# Fitting a minibinder to a cupin domain

The target is a cupin type-2 domain-containing protein from Pseudomonadota. Its site is a face of beta strands bearing aromatic and small polar side chains, bordered by loops and the start of the chain.

Target sequence: MKTAQFEAIRLVLPANTEIPAHQVPGNITLHCLEGEVELDIAPTRIRLKADQWTYLDGGASHGVRAIVDTALLLTIFLDGRGASNSNL

The starting binder, 91 residues long, lays its first strand alongside a target strand and sets its second and third helices against that face.

Starting sequence: MNLQMEREIKGKKIPLKINVDGKILELEFSDEPKELIKDQKESFKKIKKSDFSKKQQSAIYMLIYAASLQVLKSEKDQEEAYKVFMKFMNQ

Co-folded model of the target and the binder:
Amino acid sequence: MKTAQFEAIRLVLPANTEIPAHQVPGNITLHCLEGEVELDIAPTRIRLKADQWTYLDGGASHGVRAIVDTALLLTIFLDGRGASNSNL
Amino acid sequence: MNLQMEREIKGKKIPLKINVDGKILELEFSDEPKELIKDQKESFKKIKKSDFSKKQQSAIYMLIYAASLQVLKSEKDQEEAYKVFMKFMNQ
Repeated sequence: MKTAQFEAIRLVLPANTEIPAHQVPGNITLHCLEGEVELDIAPTRIRLKADQWTYLDGGASHGVRAIVDTALLLTIFLDGRGASNSNL
Repeated sequence: MNLQMEREIKGKKIPLKINVDGKILELEFSDEPKELIKDQKESFKKIKKSDFSKKQQSAIYMLIYAASLQVLKSEKDQEEAYKVFMKFMNQ
């Protein structure tokens, strides 16, 4: 029996790309594969560079800015159901 | 709650350093899928017995599982690791 309980999405962001503050349903982790981003989790700002991860509670508002060409892996932990909707 | 994780040393072992609201947790995993899943299970047991809150424990489990995706490339291995992860999430 197979149940989809999470979704992993690879994102490629050119340098200086900015994604305005938004929310993702579900708890998430962000893994920086290459490059570096700044995360705006008001009032806090976090730098995330290669080989670093951070965790965000479901519904937490966050913005993302690529400082250099960046690849991220976004993992969304679904609430017991295998459904994929909006991302990042 | 502020959790950040990073890989400390390149090599065959995967040393992870997790900052949980200022408290540092250090873990080490194999880069071989079967051994990694075993290492994750042992780490989850350690976290369950820790002084971390249930919310902190759940976030740590999620970070550890997310890190495993850099080693576990097959759906079979990912699903096996996910079953172990969910056992601890449901406790």

All structures and binding effects here are model predictions, and experiments might show otherwise. Each mutant is built on the best design so far, called the current lead, and compared with it.

## The helices and the paired strand

Does Y82F, in the binder's third helix, compromise binding? No, predicted binding is about the same, and the starting design remains the current lead. Tyr82 touches the target's Gln5 and Phe6 and hydrogen-bonds to the Gln5 backbone. Phenylalanine, lacking the hydroxyl, keeps only Phe6, while the binder's Met86 picks up the target's Ala4. That hydrogen bond appears dispensable.

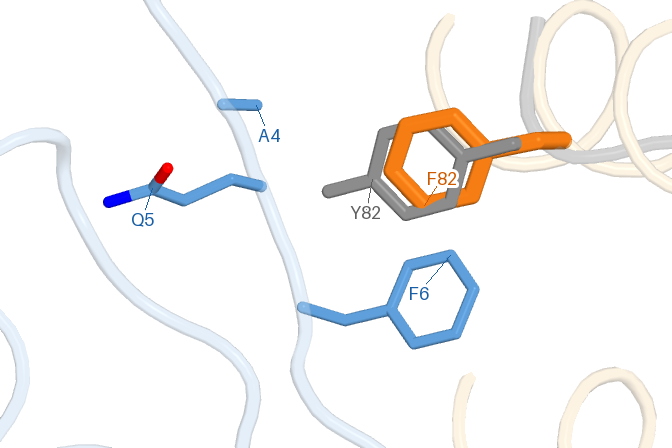
Y82F beside target Ala4, Gln5 and Phe6, with the old side chain gray, the new one orange and target residues blue. In every panel, a dashed line is a polar contact in that particular model; the text goes by what most predictions agree on, which may be fewer bonds.

Is R7K, in the first strand, harmful or helpful to the complex? It is predicted to be very harmful, and is dropped. Like arginine, lysine pairs its backbone with the target's Asp51 and touches Trp53, and it even adds a salt bridge to Asp51. The contacts do not explain the loss, a warning against judging a swap by its new salt bridge.

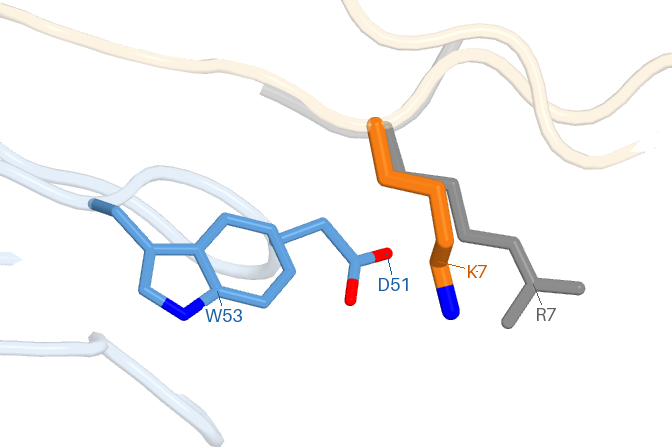
R7K with target Asp51 and Trp53.

Should we worry that A59V, in the second helix, might wreck binding? Yes, predicted binding worsens sharply. Ala59 rests against the target's Tyr55, and with valine the binder cannot be placed reliably. There is probably too little room beside that ring for a branched side chain, so alanine stays.

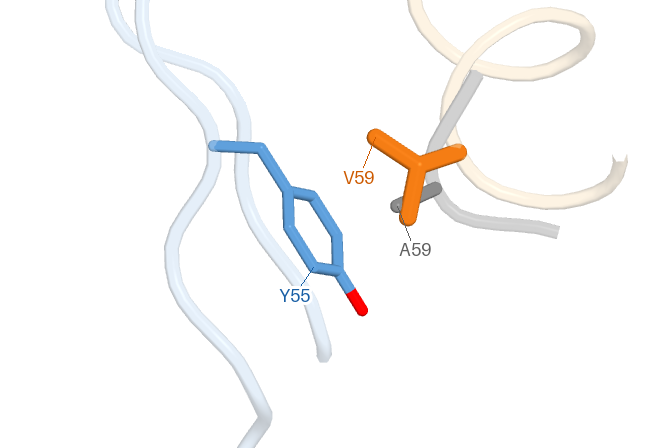
A59V next to target Tyr55.

Which direction does binding move with V71L/Y82D, in the second and third helices? Upward, by prediction, making this mutant the current lead. Neither residue at binder position 71 keeps in contact with the target. Asp82 trades the target's Gln5 and Phe6 for Thr3 and Ala4, hydrogen-bonding to the Ala4 backbone. The binder's Tyr65, Phe85 and Met86 also reach Ala4, though its Gln70 loses the target's His31.

A short side chain may let the target's first residues settle closer, but neither swap is tested alone, so the credit cannot be divided.

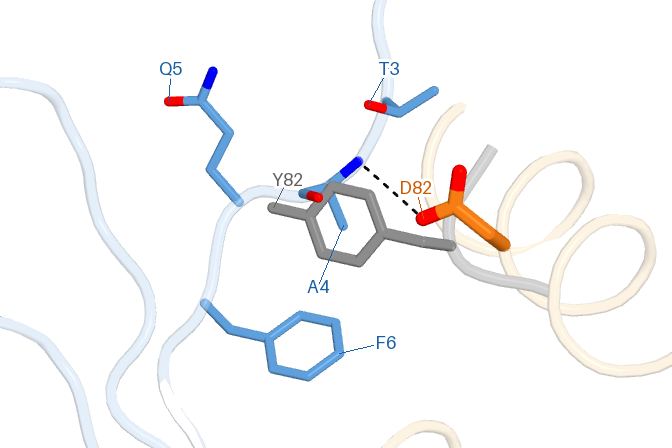
Y82D with target Thr3, Ala4, Gln5 and Phe6.

## The first strand and the aromatic face

Would we regret ordering E6N/L63M/Y65F/M86K, which spans the first strand and the last two helices? Probably, since modelled binding gets much worse. Asn6 loses the hydrogen bond that glutamate makes to the target's Gln52. Met63 keeps leucine's contacts with target Thr29, Trp53, Thr54 and Tyr55, while Phe65 holds Ala4 and Phe77 but loses Phe6. Lys86 exchanges methionine's fit along target Lys2 to Ala4 for a hydrogen bond to the Thr3 backbone. Several small losses may add up, and the lead is unchanged.

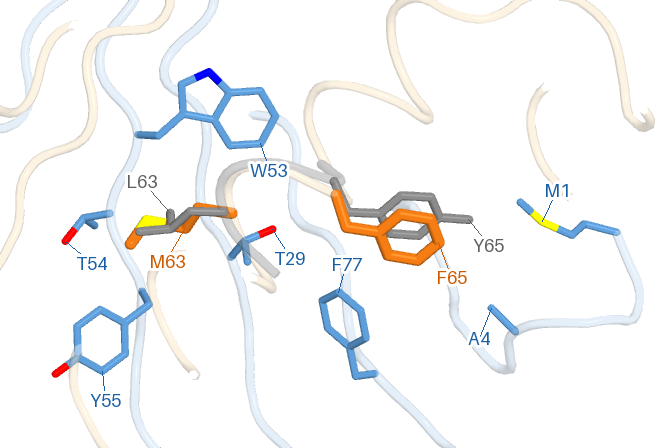
L63M and Y65F with target Ala4, Thr29, Trp53, Thr54, Tyr55 and Phe77 among the residues drawn.

Would you expect Q4M/A66N/A67E/F85W to improve, impair or maintain binding? It likely impairs it severely, and is discarded. The mutant has no dependable docked structure. In the lead, the strand residue Gln4 meets target Ile46 and the Arg47 backbone. On the helices, Ala66 meets target Thr29, Ala67 meets Trp53, and Phe85 meets Ala4 and Phe77. Crowding, or a charge against the tryptophan, could be responsible, but no single swap can be blamed.

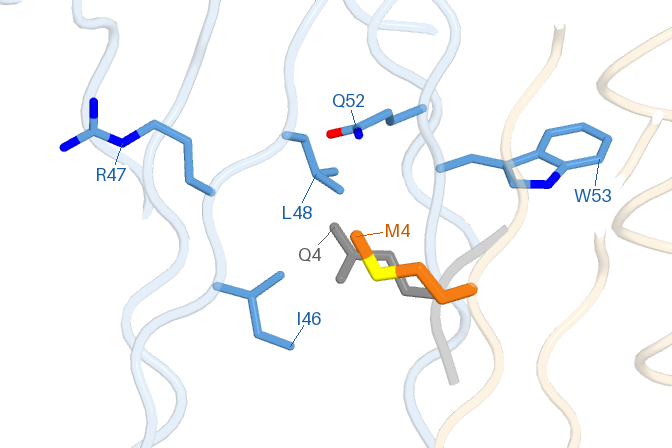
Q4M with target Ile46, Arg47, Leu48, Gln52 and Trp53.

Does N2L, in the binder's opening loop, compromise binding? No, predicted binding is intact but no better, so the swap is not kept. Asparagine only grazes the target's Thr44 and Ile46, whereas leucine settles against Ile46. The binder's Gln4 also gains a hydrogen bond to target Gln52, and its Gln70 regains His31. Leucine suits a nonpolar neighbour, but this contact seems to add little.

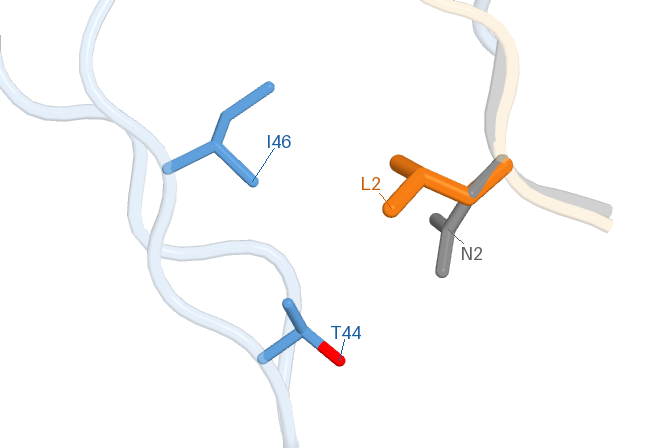
N2L near target Thr44 and Ile46.

Is M5T/L69F, in the first strand and second helix, harmful or helpful? Strongly harmful in the prediction, and neither swap is kept. Met5 pairs its backbone with the target's Trp53 and lies against its side chain, while Leu69 touches target Phe6. The mutant's position on the target is uncertain. Threonine may cover the tryptophan poorly, or phenylalanine may crowd Phe6.

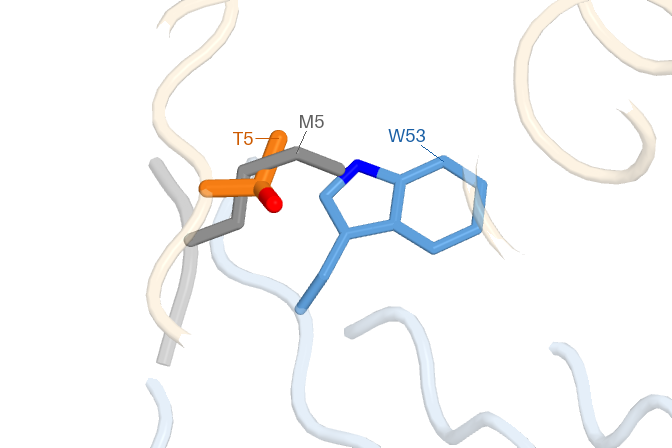
M5T beside target Trp53.

Is there reason to fear for binding with E6T/A67G/Q70S/D82E, spread over the first strand and the last two helices? Yes, it is predicted to fall steeply, and the lead stands. Thr6 preserves the hydrogen bond to target Gln52. Gly67, however, only brushes Trp53, as does Ser70, which gives up glutamine's contact with Leu73. Glu82 loses aspartate's hold on target Thr3 and Ala4, and the binder's Tyr65 and Phe85 lose Ala4 too. Keeping the charge at position 82 does not keep its contacts here, although the other swaps may contribute.

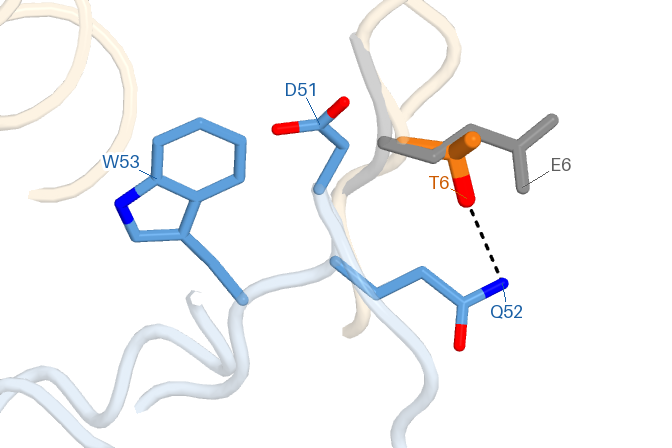
E6T with target Asp51, Gln52 and Trp53.

Which way does binding go with L63I/A66L/D82R/F85D, in the second and third helices? Far downward, as computed, so the mutant is set aside. No reliable complex emerges. The swaps add a branch near the backbone at position 63, bulk against target Thr29, a reversed charge beside Thr3 and Ala4, and a carboxylate against Phe77. Any of these could spoil the fit.

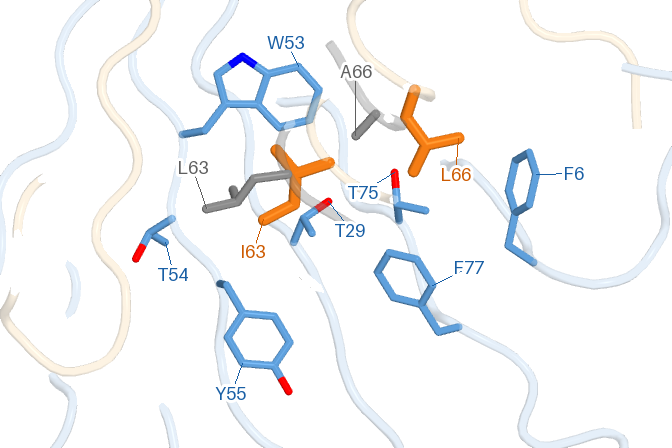
L63I and A66L with target Phe6, Thr29, Trp53, Thr54, Tyr55, Thr75 and Phe77.

## The edges of the interface

Is F85L, in the third helix, a swap we would regret? Probably, because predicted binding drops a long way, and phenylalanine stays. Phe85 touches the target's Ala4 and Phe77, and leucine holds neither. Other contacts go too, including the salt bridge from binder Lys55 to target Asp57. Being hydrophobic is apparently not enough here, and the ring's reach and flat shape may matter.

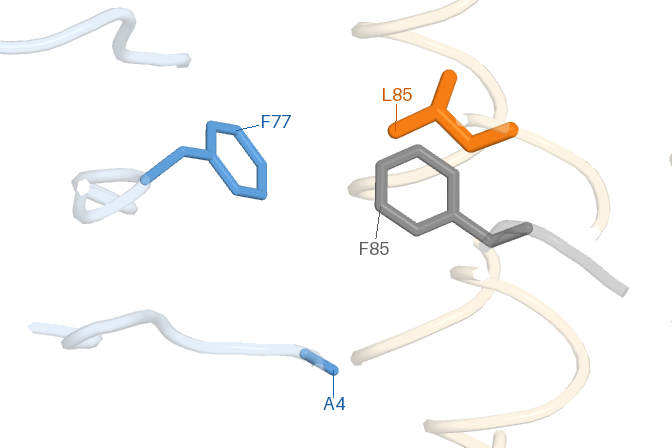
F85L with target Ala4 and Phe77.

Will K55Y, in the second helix, improve, impair or maintain binding? It likely impairs it greatly, and is rejected. Lys55 forms a salt bridge with Asp57 in a target loop. Tyrosine cannot supply the positive charge, and the mutant has no trustworthy placement. The lost pairing is a plausible cause, though the ring's bulk might also interfere.

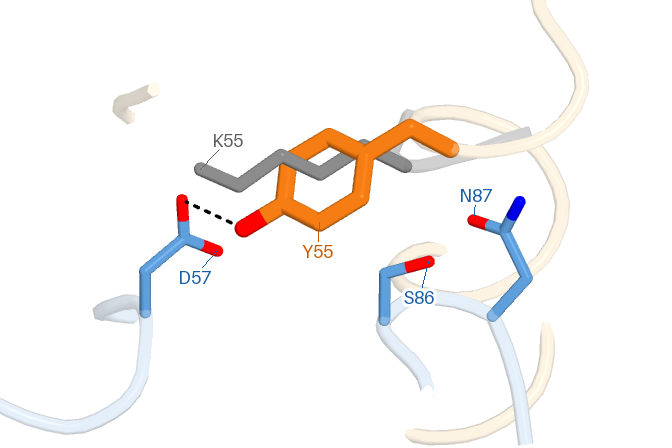
K55Y with target Asp57, Ser86 and Asn87.

Does L36M, in the first helix, compromise binding? No, it strengthens predicted binding, and this mutant becomes the current lead. Neither side chain has a lasting contact with the target. Elsewhere, the binder's Gln70 gains target Trp53 while Arg7 and Leu63 lose it, and binder Glu6 loses its hydrogen bond to Gln52. These changes do not explain the gain. Flexible methionine may alter the binder's internal packing.

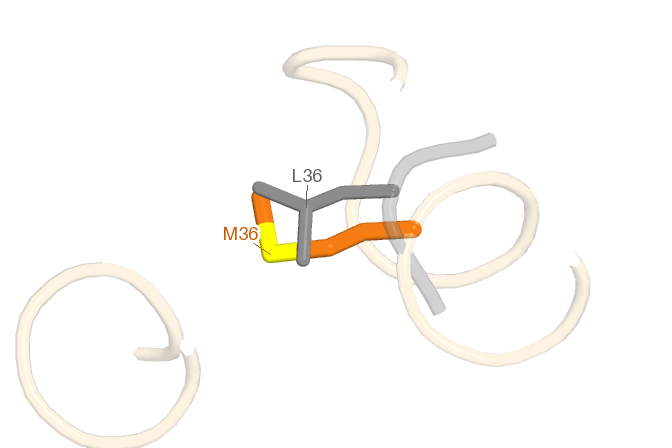
L36M, with no target residue close enough to be drawn.

## The second helix and its neighbours

Is A66S, in the second helix, harmful or helpful? Neither, as the prediction is roughly neutral and the lead stays. Alanine rests on the target's Thr29, and serine hydrogen-bonds to it. The binder's Arg7 and Leu63 recover target Trp53 as Gln70 loses it, and Arg7 forms a salt bridge to Asp51. A small hydroxyl fits, but its bond may only repay the cost of shedding water.

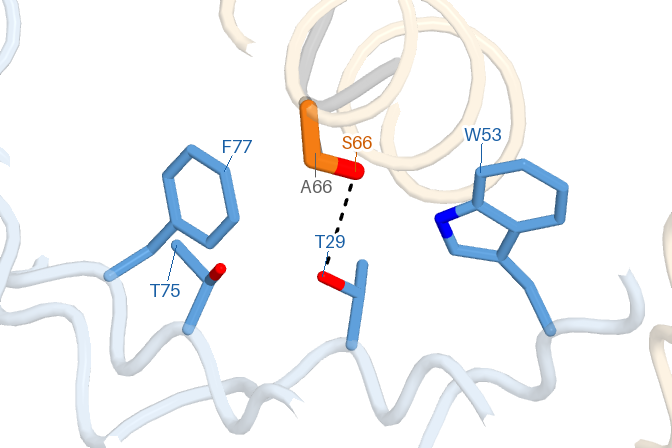
A66S with target Thr29, Trp53, Thr75 and Phe77.

Should we worry about N2A/M5L/L63V/D82P, which alters the opening loop, first strand and last two helices? Yes, binding is predicted to worsen greatly, and the mutant is dropped. Ala2, Leu5 and Pro82 make no consistent target contact, and Val63 touches target Trp53 and Thr54 but loses Thr29 and Tyr55.

The binder shifts. Its Leu3 and Gln4 lose their hydrogen bonds to the target, and its Lys17 replaces position 5 as the backbone partner of Trp53. Strand pairing thus appears to depend on side chains too, though the responsible swap is unknown.

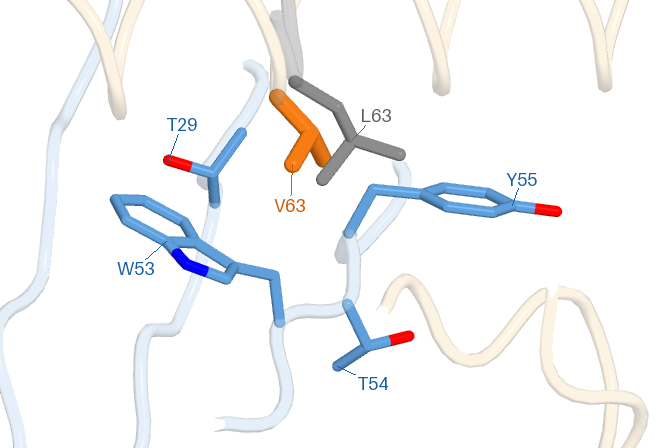
L63V with target Thr29, Trp53, Thr54 and Tyr55.

In which direction does A67I, in the second helix, move binding? Steeply downward in the prediction, so alanine is retained. Ala67 sits against the target's Trp53, and isoleucine leaves the docking uncertain. The gap probably suits a methyl group, which agrees with the poor mutants carrying glutamate or glycine here, although those have other swaps too.

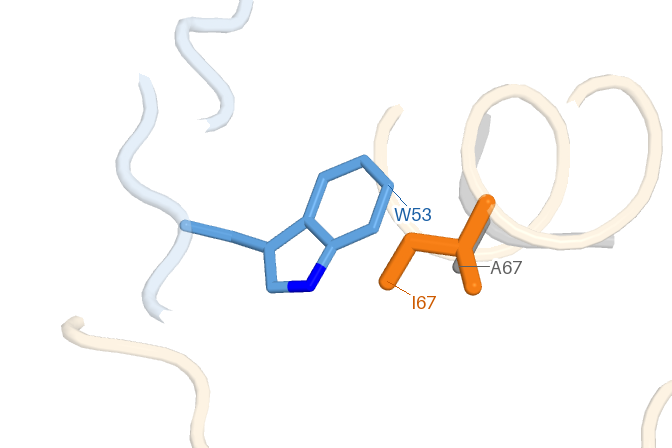
A67I against target Trp53.

Would ordering K55T, in the same helix, be a cause for regret? Probably, since computed binding is far weaker, and lysine stays. Threonine loses the salt bridge to target Asp57 and finds no other partner, although binder Leu63 regains Trp53. With both a large and a small uncharged replacement faring badly, lysine's charge and reach look important.

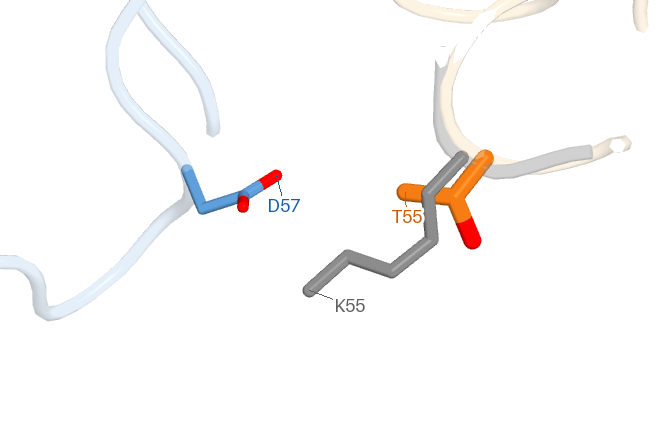
K55T near target Asp57.

Does N2L/E32K/Q40M/A66S, in two loops and the first two helices, improve, impair or maintain binding? It likely improves it, and the mutant becomes the current lead. Leu2 again meets the target's Ile46, and Ser66 hydrogen-bonds to Thr29. Binder positions 32 and 40 do not engage the target before or after. N2L and A66S are each neutral alone, so the gain may come from their combination or from indirect effects of the other two swaps.

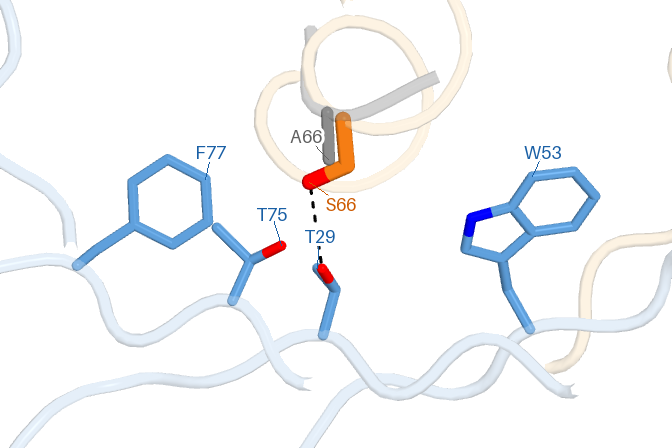
A66S, as part of this mutant, with target Thr29, Trp53, Thr75 and Phe77.

## What this target wants

That last mutant is the best design overall, carrying N2L/E32K/L36M/Q40M/A66S/V71L/Y82D. Its interface is confidently modelled, and its predicted binding is far better than the start's.

Final sequence: MLLQMEREIKGKKIPLKINVDGKILELEFSDKPKEMIKDMKESFKKIKKSDFSKKQQSAIYMLIYSASLQLLKSEKDQEEADKVFMKFMNQ

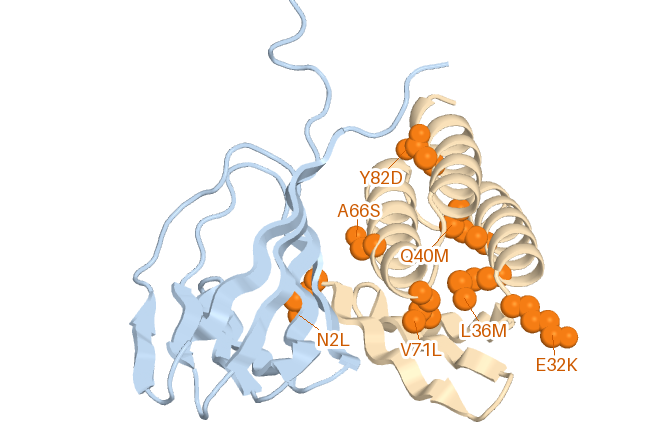
The final complex, with the target pale blue, the binder pale orange and side chains that differ from the start as orange spheres.

The predictions favor a binder strand, from Leu3 to Arg7, paired along target Asp51 to Thr54, with Met5 and Arg7 against Trp53. On the second helix, they favor Lys55 opposite target Asp57, alanines at 59 and 67 beneath Tyr55 and Trp53, and alanine or serine at 66 beside Thr29. The binder's Met62, Leu63, Tyr65 and Leu69 cover the surrounding aromatic face.

On the third helix, the favored design has Phe85 against target Phe77, with Asp82 and Met86 along the target's first residues. Positions away from the interface, such as binder 36, are also worth exploring.

The predictions argue against branched side chains at 59 or 67, removing the charge at 55, shrinking the ring at 85, and assuming that a chemically similar swap such as R7K is safe.